The difficulty of this site is that it asks for two kinds of chemistry at once. The target is a carrier domain-containing protein from Budviciaceae, and the surface in question is a greasy patch on its helices, bordered by loops and helix ends that carry both acidic and basic side chains. A binder has to cover the patch with well-matched nonpolar groups and place its charges so that they meet opposite partners at the rim. The binder here is an antibody Fv, made of a VH and a VL domain. All structures, and every gain, loss or tie described below, were computed, not measured in the laboratory.

Target sequence: MDYLQQSKTILSGCLSVPVDRIEADSTLEGLKPGLDSVTFASIMMEVERRVKKEVPAAEWLDLETAADLARILERHGRE

Starting Fv, VH and VL: VH: EVQLQESGPSLVKPSQTLSLTCSVTGDPDSDDDMSWIRKFPGNKLEYMGYIRSDGRTVYHPSLKSRISITRDTSKNQHYLQLSSVTTEDTATYYCANEGQDYWGEGTLVTVSA VL: DIVLTQSPATLSVTPGDSVSLSCRASQSVFFMLHWYQQKSHESPRLLIKYIIFLMSGIPSRFSGSGSGTDFTLSINSVETEDFGMYFCQQSVGDHRTFGGGTKLEIK

Modelled complex:
């Protein structure tokens, strides 16, 4: 599984940003300045839909970059 | 479809240990949390605790000295033990993955002499 | 520990009324506030996840709002199948907790 590519795909859809503009170190705030709570929650919902489990709150609070989201996907990913 | 079903005694005497089993059937294709939640007379819900796929447990602080949540992954079963029960532990007990909206039917346990 | 306080404890309404149910947290719960419904003789069910997201199959007359510590569940034009208990739940702490519940009952 290419979790970084999945992360970029999720961020592209939820933030309305072309996937080719997203790098591993891109921050969510940098991709979408003024990121609101609805948009952030849509990312959480999409990740949990894909991994089919709840992700612990602490992991969401530490999320800054596309690479961070990829690590969440990898940690909770399906086999 | 994932289904959850609680089983165990419906009557337990004070000071005994309440033991319940949650059986999981269907196609559970992810490791996920399993929670125990109870509803008291008077329609109050208490989140008792949960066990994660890696075996870590989290318990409500008021129950921490009396509660044990365990599982047997080979049987697709989860277990609740609550020691030293009193009449205040009379409730309907649910196993659930509530965040994915999977709930058992619930089982009423009465604690009475 | 995070205490969720729901008010009112009971709402008596006529079908067709619109209502709002309040949930106040003792400290910020970020986005980790969810709403559950429990009708008589049924198991609870998840209505709304992360403050505002309606679960599949939940009627659009339900909506959620709020942030931080103050949250609201709204039901626009209550239907007879809506009567029952409503609970908020937080999942930000070391352990998850429910609010004390609001009973929605027919007037």
């Amino acid at each position: 599984m290419d979790y970084l590519q999945q992360s970029k795909t999720i961020l592209s859809g939820c933030l309305s940003v072309p996937v080719d503009r997203i790098e591993a170190d891109s921050t969510l705030e940098g991709l979408k300045p003024g990121l609101d709570s609805v948009t952030f929650a849509s990312i959480m919902m999409e990740v949990e839909r894909r991994v089919k489990k709840e992700v612990p709150a602490a992991e969401w609070l530490d999320l800054e970059t596309a690479a961070d989201l990829a690590r969440i996907l990898e940690r909770h990913g399906r086999e | 479809e994932v289904q959850l079903q609680e089983s165990g005694p419906s009557l337990v005497k004070p000071s005994q240990t309440l033991s319940l089993t949650c059986s999981v059937t269907g196609d559970p294709d992810s490791d996920d949390d399993m929670s125990w939640i109870r509803k008291f007379p008077g329609n109050k819900l208490e989140y008792m605790g949960y066990i994660r796929s890696d075996g870590r447990t989290v318990y409500h602080p008021s129950l921490k000295s009396r509660i044990s949540i365990t599982r047997d992954t080979s049987k697709n079963q989860h277990y609740l033990q609550l020691s030293s029960v009193t009449t205040e532990d009379t409730a309907t007990y649910y196993c659930a993955n509530e965040g994915q909206d999977y709930w058992g039917e619930g089982t009423l346990v009465t604690v009475s002499a | 520990d995070i205490v969720l306080t729901q008010s009112p404890a009971t709402l008596s309404v006529t079908p067709g009324d619109s209502v709002s149910l309040s949930c106040r947290a003792s400290q910020s719960v970020f986005f980790m506030l969810h709403w559950y419904q429990q009708k008589s003789h049924e198991s609870p069910r998840l209505l709304i996840k992360y403050i505002i997201f309606l679960m599949s199959g939940i009627p659009s007359r339900f909506s959620g709002s709020g942030s931080g510590t103050d949250f609201t569940l709204s039901i626009n034009s209550v239907e007879t199948e809506d009567f029952g208990m409503y609970f908020c739940q937080q999942s930000v702490g070391d352990h998850r907790t429910f609010g004390g519940g609001t009973k929605l009952e027919i007037k």

Residues are numbered sequentially along each chain. On the target, the nonpolar patch included Val38, Phe40, Ala41, Met44, Met45, Ala57, Trp60 and Leu61, with Glu48, Lys52, Lys53, Glu54 and Arg78 around it. In the starting model, VL covered most of the patch. VL Phe30, Phe31 and Met32 lay over its Leu61, Met44 and Trp60 side, while VL Tyr50, Ile52 and Phe53 sat nearer Val38, Ala41 and Met45. VL Lys49 and Arg96 formed salt bridges with acidic target residues, and VH reached the basic rim through Asp29, Ser30 and Asp32.

The first design combined VH S30T + VL F53R, and the pair was predicted to destabilize the complex. VH Ser30 had hydrogen-bonded to the backbone of target Lys52, and VL Phe53 had rested on Ala41, Ser42 and Met45. Neither new side chain could be placed reliably by the model. A charged arginine was probably a poor substitute for an aromatic ring on that largely nonpolar surface, though the two effects cannot be separated. The starting Fv remained the current lead.

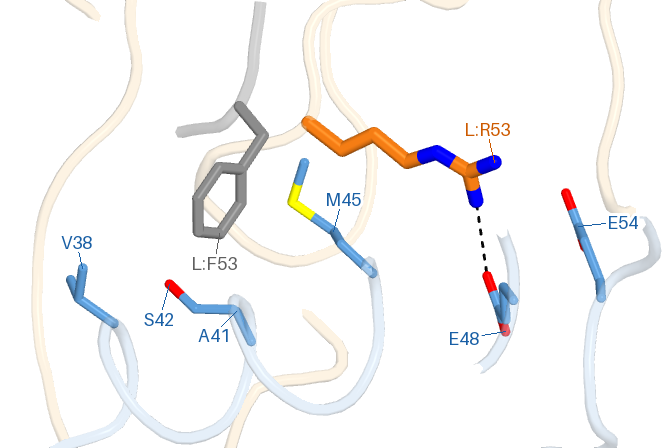
VL F53R near target Val38, Ala41, Ser42, Met45, Glu48 and Glu54, with the old side chain in gray, the new one in orange and the target in blue. Only one of the repeated predictions is pictured each time, with dashes for its possible hydrogen bonds; the text goes by what most predictions agree on, which may be fewer bonds.

The next design carried VH D31N alone, and its predicted ranking was level with the lead. VH Asp31 had sat close to target Glu79, an acid facing an acid. Asparagine removed the charge but settled into no steady contact of its own. Relief of a mild repulsion may have been offset by the absence of any new interaction. The lead was unchanged.

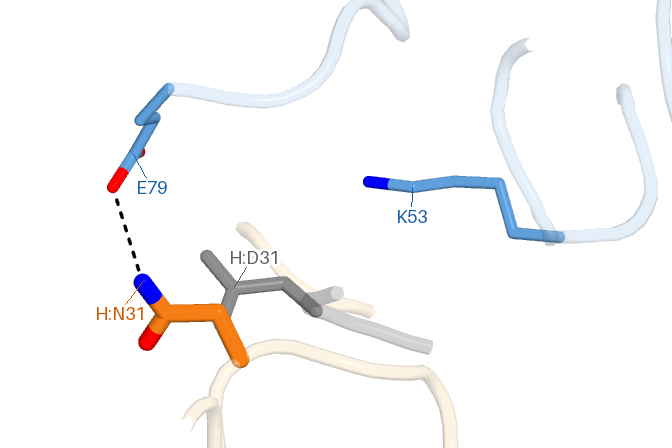
VH D31N near target Lys53 and Glu79.

VH S30E was then tested on its own, and it ranked lower than the lead. The serine's hydrogen bond to the Lys52 backbone was no longer seen, and the glutamate had no dependable position. A likely reason is that the larger, charged side chain did not fit where the small serine had. The starting Fv was kept.

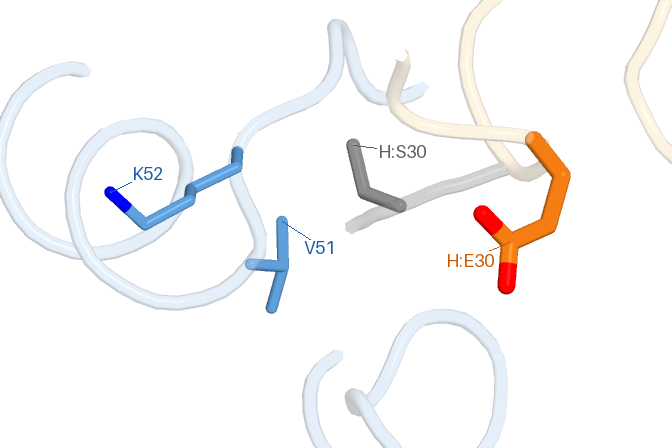
VH S30E, laid onto the earlier design's pose, near target Val51 and Lys52.

VH Q100W, in the third CDR of the heavy chain, left the predicted ranking essentially unchanged. The glutamine had only grazed Lys52, Lys53 and Glu54. The tryptophan lay against both lysines and hydrogen-bonded to the backbone of Lys52. These extra contacts brought no predicted gain, and the model does not show why. The lead stood.

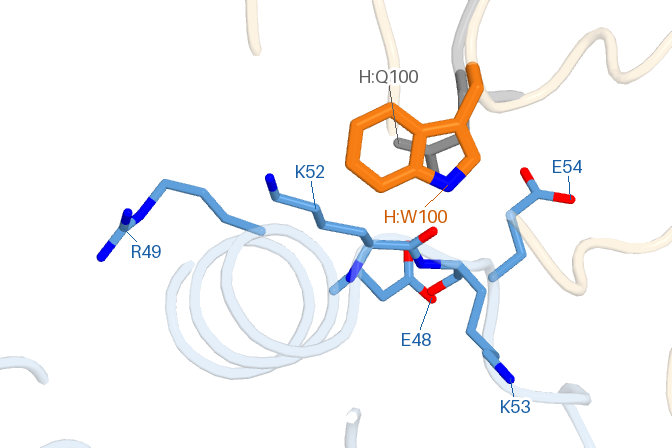
VH Q100W near target Glu48, Arg49, Lys52, Lys53 and Glu54.

The following design joined VH E98R + VL F53Y, and it ranked far higher, so both replacements were carried forward. VH Glu98 had made no steady contact, whereas Arg98 lightly touched target Glu54 and Pro56. VL Tyr53 kept the contacts of Phe53 with Ala41, Ser42 and Met45. Nearby, VL Ile52 now also met Ala41, and VL Met55 met Met45. Replacing a negative charge with a positive one near Glu54 may have helped, as may a ring with a polar hydroxyl at position 53, but the shares of the two are unknown.

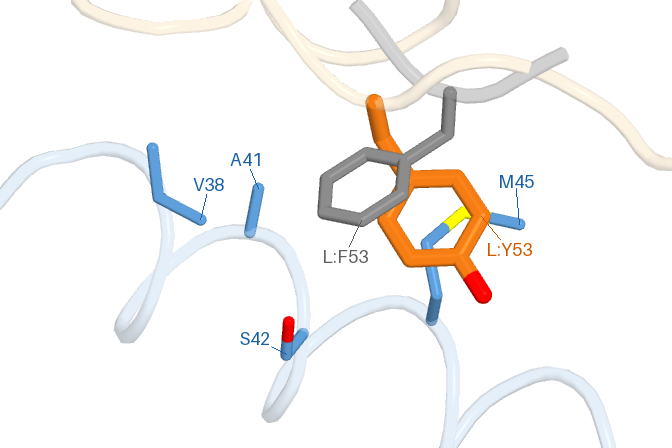
VL F53Y near target Val38, Ala41, Ser42 and Met45.

On this new lead, VH D32E + VL Y50F was predicted to destabilize the complex. VH Asp32 had lain against target Lys53, but Glu32 made only a slight contact with Lys52. VL Phe50 still covered Met44, Met45 and Glu48, yet without a hydroxyl it could not keep the tyrosine's hydrogen bond to Glu48. The salt bridge between VH Asp31 and Lys53, present in this lead, also disappeared, while VH Arg98 gained contact with Glu54. The lost polar contacts are a plausible cause, with no way to apportion blame. Neither replacement was kept.

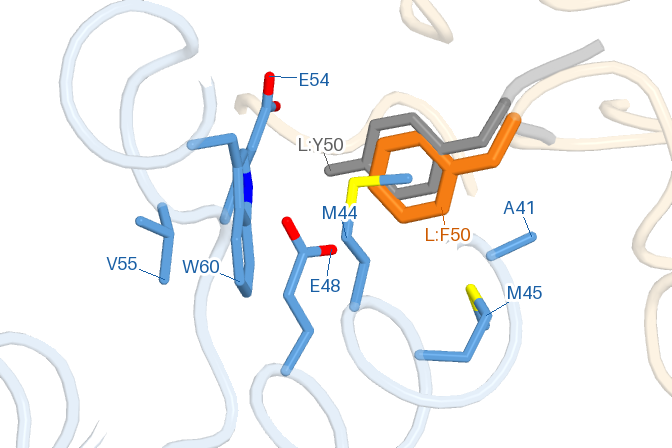
VL Y50F near target Ala41, Met44, Met45, Glu48, Glu54, Val55 and Trp60.

VH R98H changed one of the recently adopted residues, and the predicted ranking did not move appreciably. Arginine had touched Glu54 and Pro56 lightly, while histidine lay more firmly against Glu54. Neither side chain puts a negative charge beside that glutamate, which may be why the two were nearly interchangeable. Arg98 stayed in the lead.

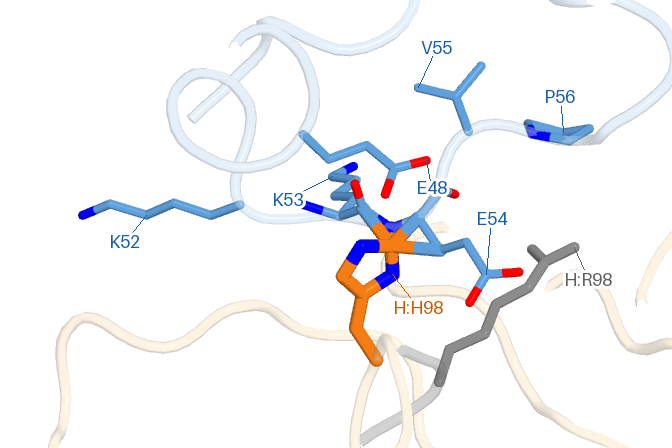
VH R98H near target Glu48, Lys52, Lys53, Glu54, Val55 and Pro56.

VL K49Q + V92S ranked far lower than the current lead. VL Lys49 had rested on Met45 and bridged both Glu48 and Glu54, whereas VL Val92 had only brushed Ala57. The model could not position either replacement with confidence. Glutamine has no positive charge to offer two acids, so its loss is a reasonable suspect, although the valine change could have contributed. The lead was retained.

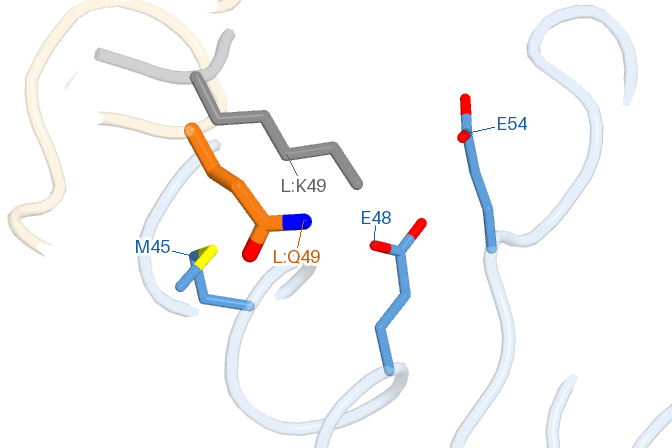
VL K49Q near target Met45, Glu48 and Glu54.

The next design paired VL F31W + M32F, and it was predicted to stabilize the complex, so both became part of the lead. Phe31 had covered Phe40 and Met44, and Trp31 held these while adding Leu61. Met32 had met Ala57 and Trp60, and Phe32 likewise added Leu61. Larger aromatic surface over a nonpolar patch is the simplest explanation, but the two replacements were never scored apart.

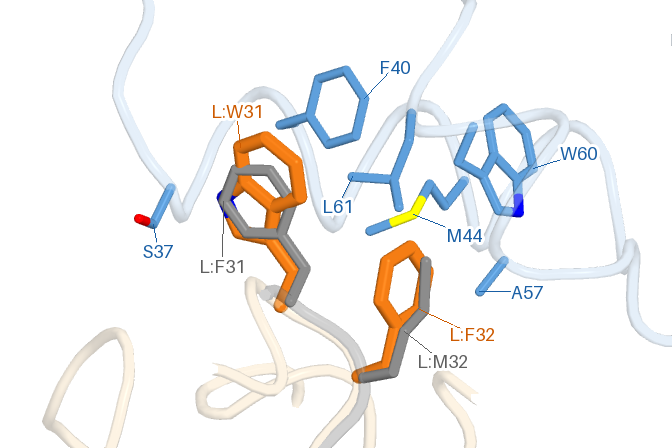
VL F31W and M32F near target Ser37, Phe40, Met44, Ala57, Trp60 and Leu61.

VL F30Y + F32I was built on that aromatic pair, and it ranked far lower. Tyr30 kept the contact with Leu61 that Phe30 had made. Ile32 kept only Ala57 and gave up Trp60 and Leu61. Trp60 did pick up contacts with VL Trp31 and a hydrogen bond with VL Tyr50, yet these did not rescue the prediction. Loss of the aromatic ring at position 32 probably mattered, although the added hydroxyl at position 30 cannot be cleared. The lead kept both phenylalanines.

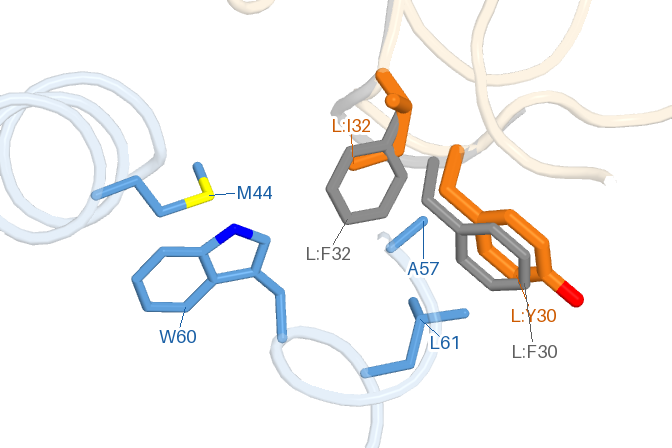
VL F32I and F30Y near target Met44, Ala57, Trp60 and Leu61.

VL I52T, tested alone, ranked higher than the current lead and was carried forward. Isoleucine had touched Val38 and Ala41, and threonine retained only Val38. Elsewhere, VL Lys49 gained contact with Glu54 beyond its salt bridge. The direct contacts therefore shrank while the prediction improved. A smaller, more polar side chain may simply suit this spot better, but the contacts alone do not prove it.

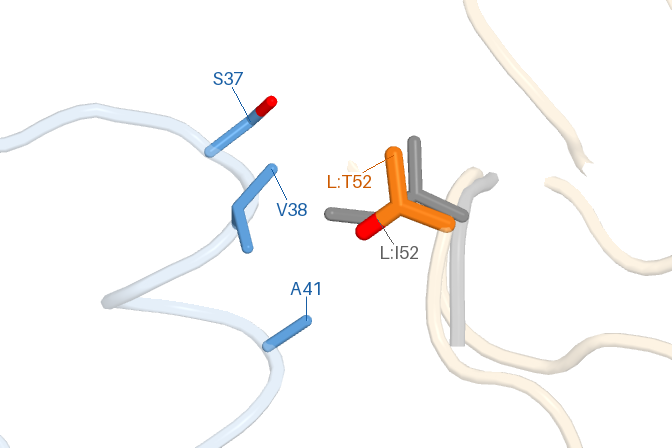
VL I52T near target Ser37, Val38 and Ala41.

VL S91L + R96F was predicted to destabilize the complex by a wide margin. Position 91 skimmed Glu54 and Ala57 both before and after the change. At position 96, arginine's salt bridge with Glu54 vanished, and phenylalanine found no steady contact. VL Lys49 also lost its packing against Glu54. An uncharged ring cannot replace a positive charge facing an acid, which makes R96F the likelier culprit, though not a proven one. The lead did not change.

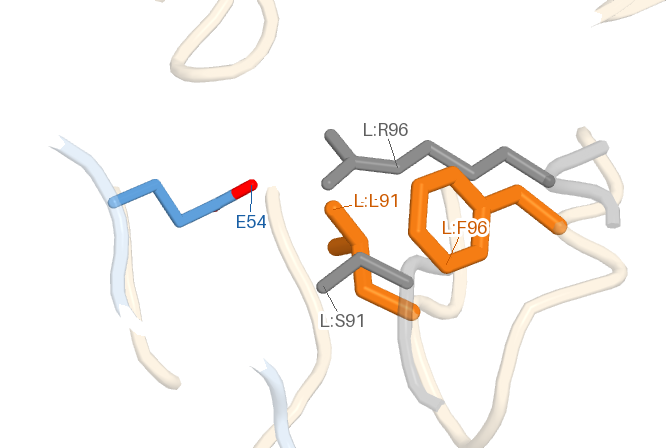
VL S91L and R96F near target Glu54.

VH P28S + S30G gave a predicted ranking on a par with the lead. Pro28 had made no steady contact, and Ser28 only grazed Arg78. In this lead Ser30 also no more than grazed Arg78, and Gly30 touched Lys52 and Arg78 just as lightly. VH Asp31 lost its salt bridge with Lys53. With so little contact at stake at positions 28 and 30, a small effect is unsurprising. Neither replacement was adopted.

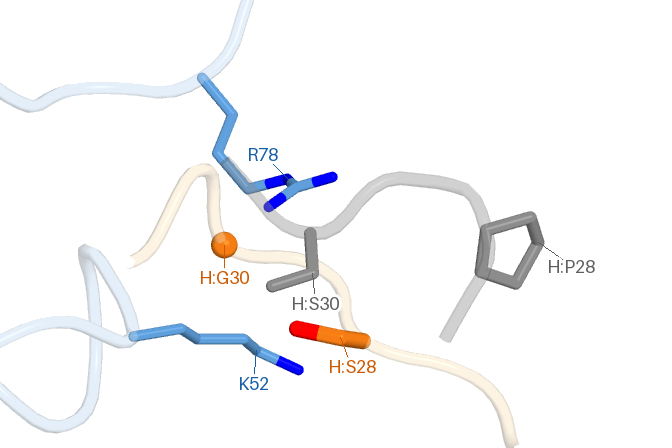
VH S30G and P28S near target Lys52 and Arg78.

VH D31N + VL V92L likewise ranked about level with the lead. Asn31 could not maintain aspartate's salt bridge with Lys53 and found no steady contact instead. VL Leu92 added a light touch on Leu61 to the one valine already had on Ala57. Either the salt bridge counted for little or the leucine made up for it, and this design cannot say which. The lead remained as it was.

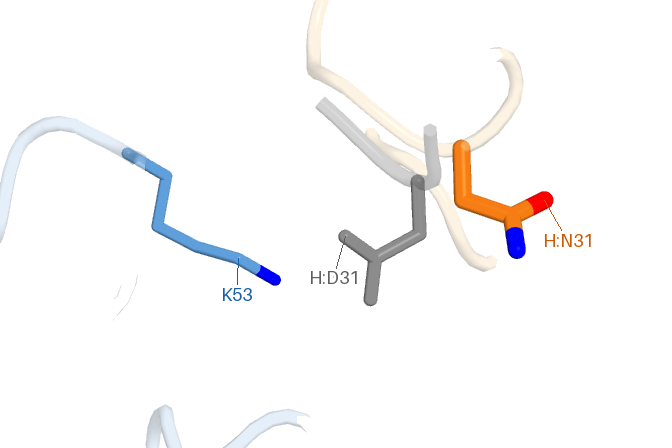
VH D31N near target Lys53.

VL F30N + H95N produced no clear change in predicted ranking. Asn30 still lay against Leu61, as Phe30 had, and position 95 made no steady contact with either residue. The salt bridge from VH Asp31 to Lys53 was missing again. Retained contact with Leu61 may explain why so large a change in side chain was tolerated. The lead was left alone.

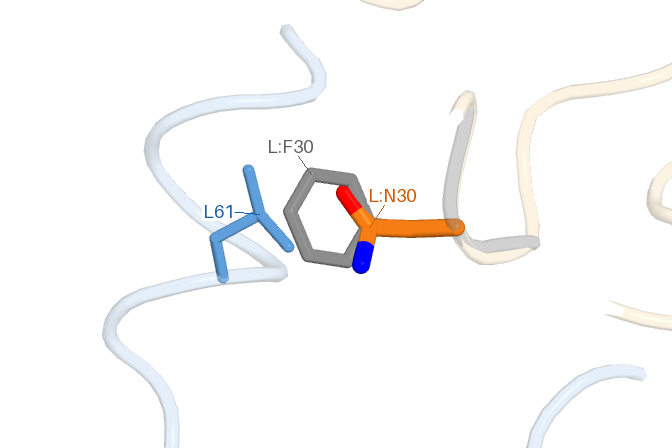
VL F30N near target Leu61.

VH D31N + G99A also finished roughly even with the lead. Asn31 kept only a glancing contact with Lys53 in place of the salt bridge. Ala99 lay against Lys53 and Glu54, where glycine had merely grazed Glu54, but VL Lys49 lost its packing on Glu54. Small gains and losses may have balanced out. Neither replacement was taken up.

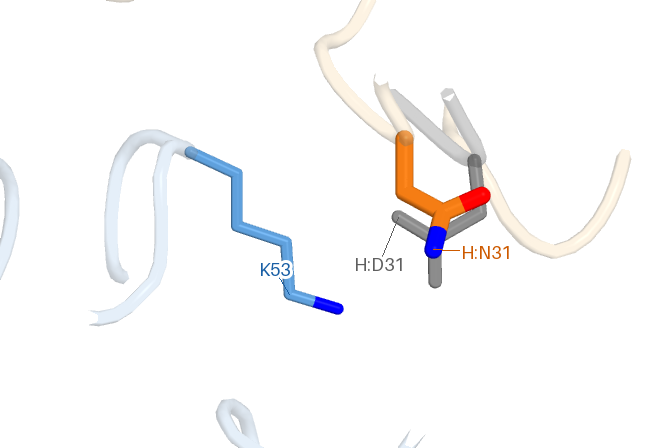
VH D31N near target Lys53.

VL K49R + T52K ranked far lower than the lead. Arg49 kept Met45 and the salt bridge with Glu48, but lost both its packing and its salt bridge with Glu54. Lys52 only skimmed Ser37 and Val38, where threonine had sat firmly on Val38. A long, charged side chain was probably a poor match beside the valine, and the lost bridge may have added to the harm. Both changes were rejected.

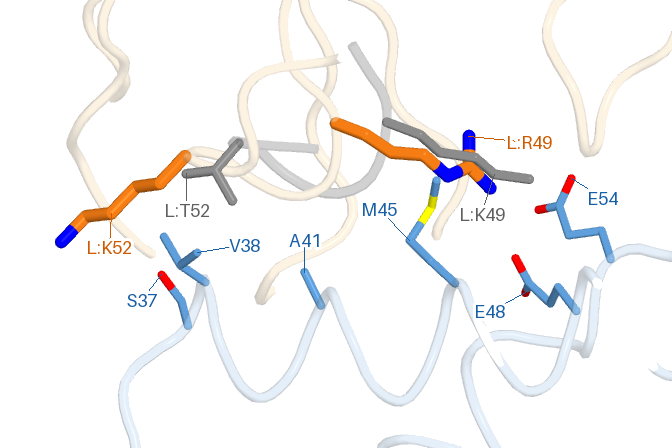
VL K49R and T52K near target Ser37, Val38, Ala41, Met45, Glu48 and Glu54.

The best design overall was therefore the lead established by VL I52T. It carried VH E98R with VL F31W, M32F, I52T and F53Y, and it ranked far above the starting Fv. Its predicted interface was modelled with confidence, but whether it binds in reality is unknown.

Final Fv, VH and VL: VH: EVQLQESGPSLVKPSQTLSLTCSVTGDPDSDDDMSWIRKFPGNKLEYMGYIRSDGRTVYHPSLKSRISITRDTSKNQHYLQLSSVTTEDTATYYCANRGQDYWGEGTLVTVSA VL: DIVLTQSPATLSVTPGDSVSLSCRASQSVFWFLHWYQQKSHESPRLLIKYITYLMSGIPSRFSGSGSGTDFTLSINSVETEDFGMYFCQQSVGDHRTFGGGTKLEIK

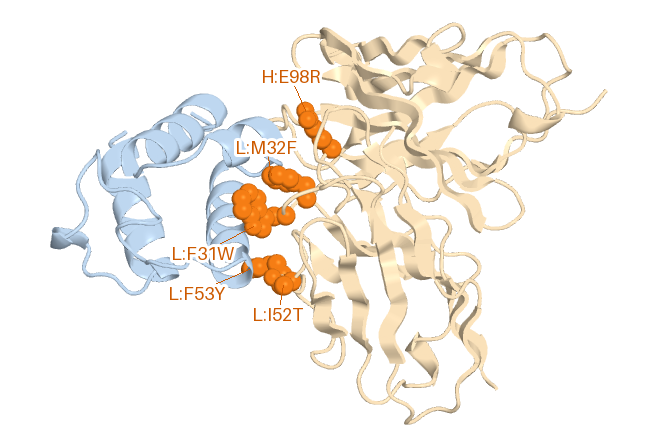
The whole complex, with the target in pale blue, the binder in pale orange and the side chains that differ from the start shown as orange spheres.

What this target wants, according to the predictions, is a VL-centered interface. Aromatic side chains are favored at VL 31 and 32, where Trp31 covered Ser37, Phe40, Met44 and Leu61, and Phe32 covered Ala57, Trp60 and Leu61. Position 30 looked more forgiving, since asparagine was tolerated there alongside a second change. At VL 53, tyrosine is the favored choice and arginine is best avoided, though both were tested only in pairs. At VL 52, the small, polar threonine was preferred over isoleucine in a clean, single comparison, and lysine appeared in a design that fared much worse.

The acidic rim calls for positive charge from VL. Lys49 bridged Glu48 and Glu54, Arg96 bridged Glu54, and every design that altered either one ranked far lower, always with a partner change. The predictions also favor keeping the hydroxyl of VL Tyr50, which hydrogen-bonded to Glu48, although its removal was tested only together with VH D32E.

VH appeared to play a supporting part. Arginine or histidine served about equally well at position 98, and the predictions favor either over the original glutamate, with the caveat that the glutamate was replaced alongside VL F53Y. Position 30 is better kept small, because glutamate there was unfavorable by itself while glycine was tolerated in a pair. The salt bridge from Asp31 to Lys53 seemed dispensable, as designs without it often held level. Added contact was no guarantee of a better prediction either, as VH Q100W showed. The predictions favor protecting the VL aromatics and the positive charges facing Glu48 and Glu54 before spending effort on the VH edge.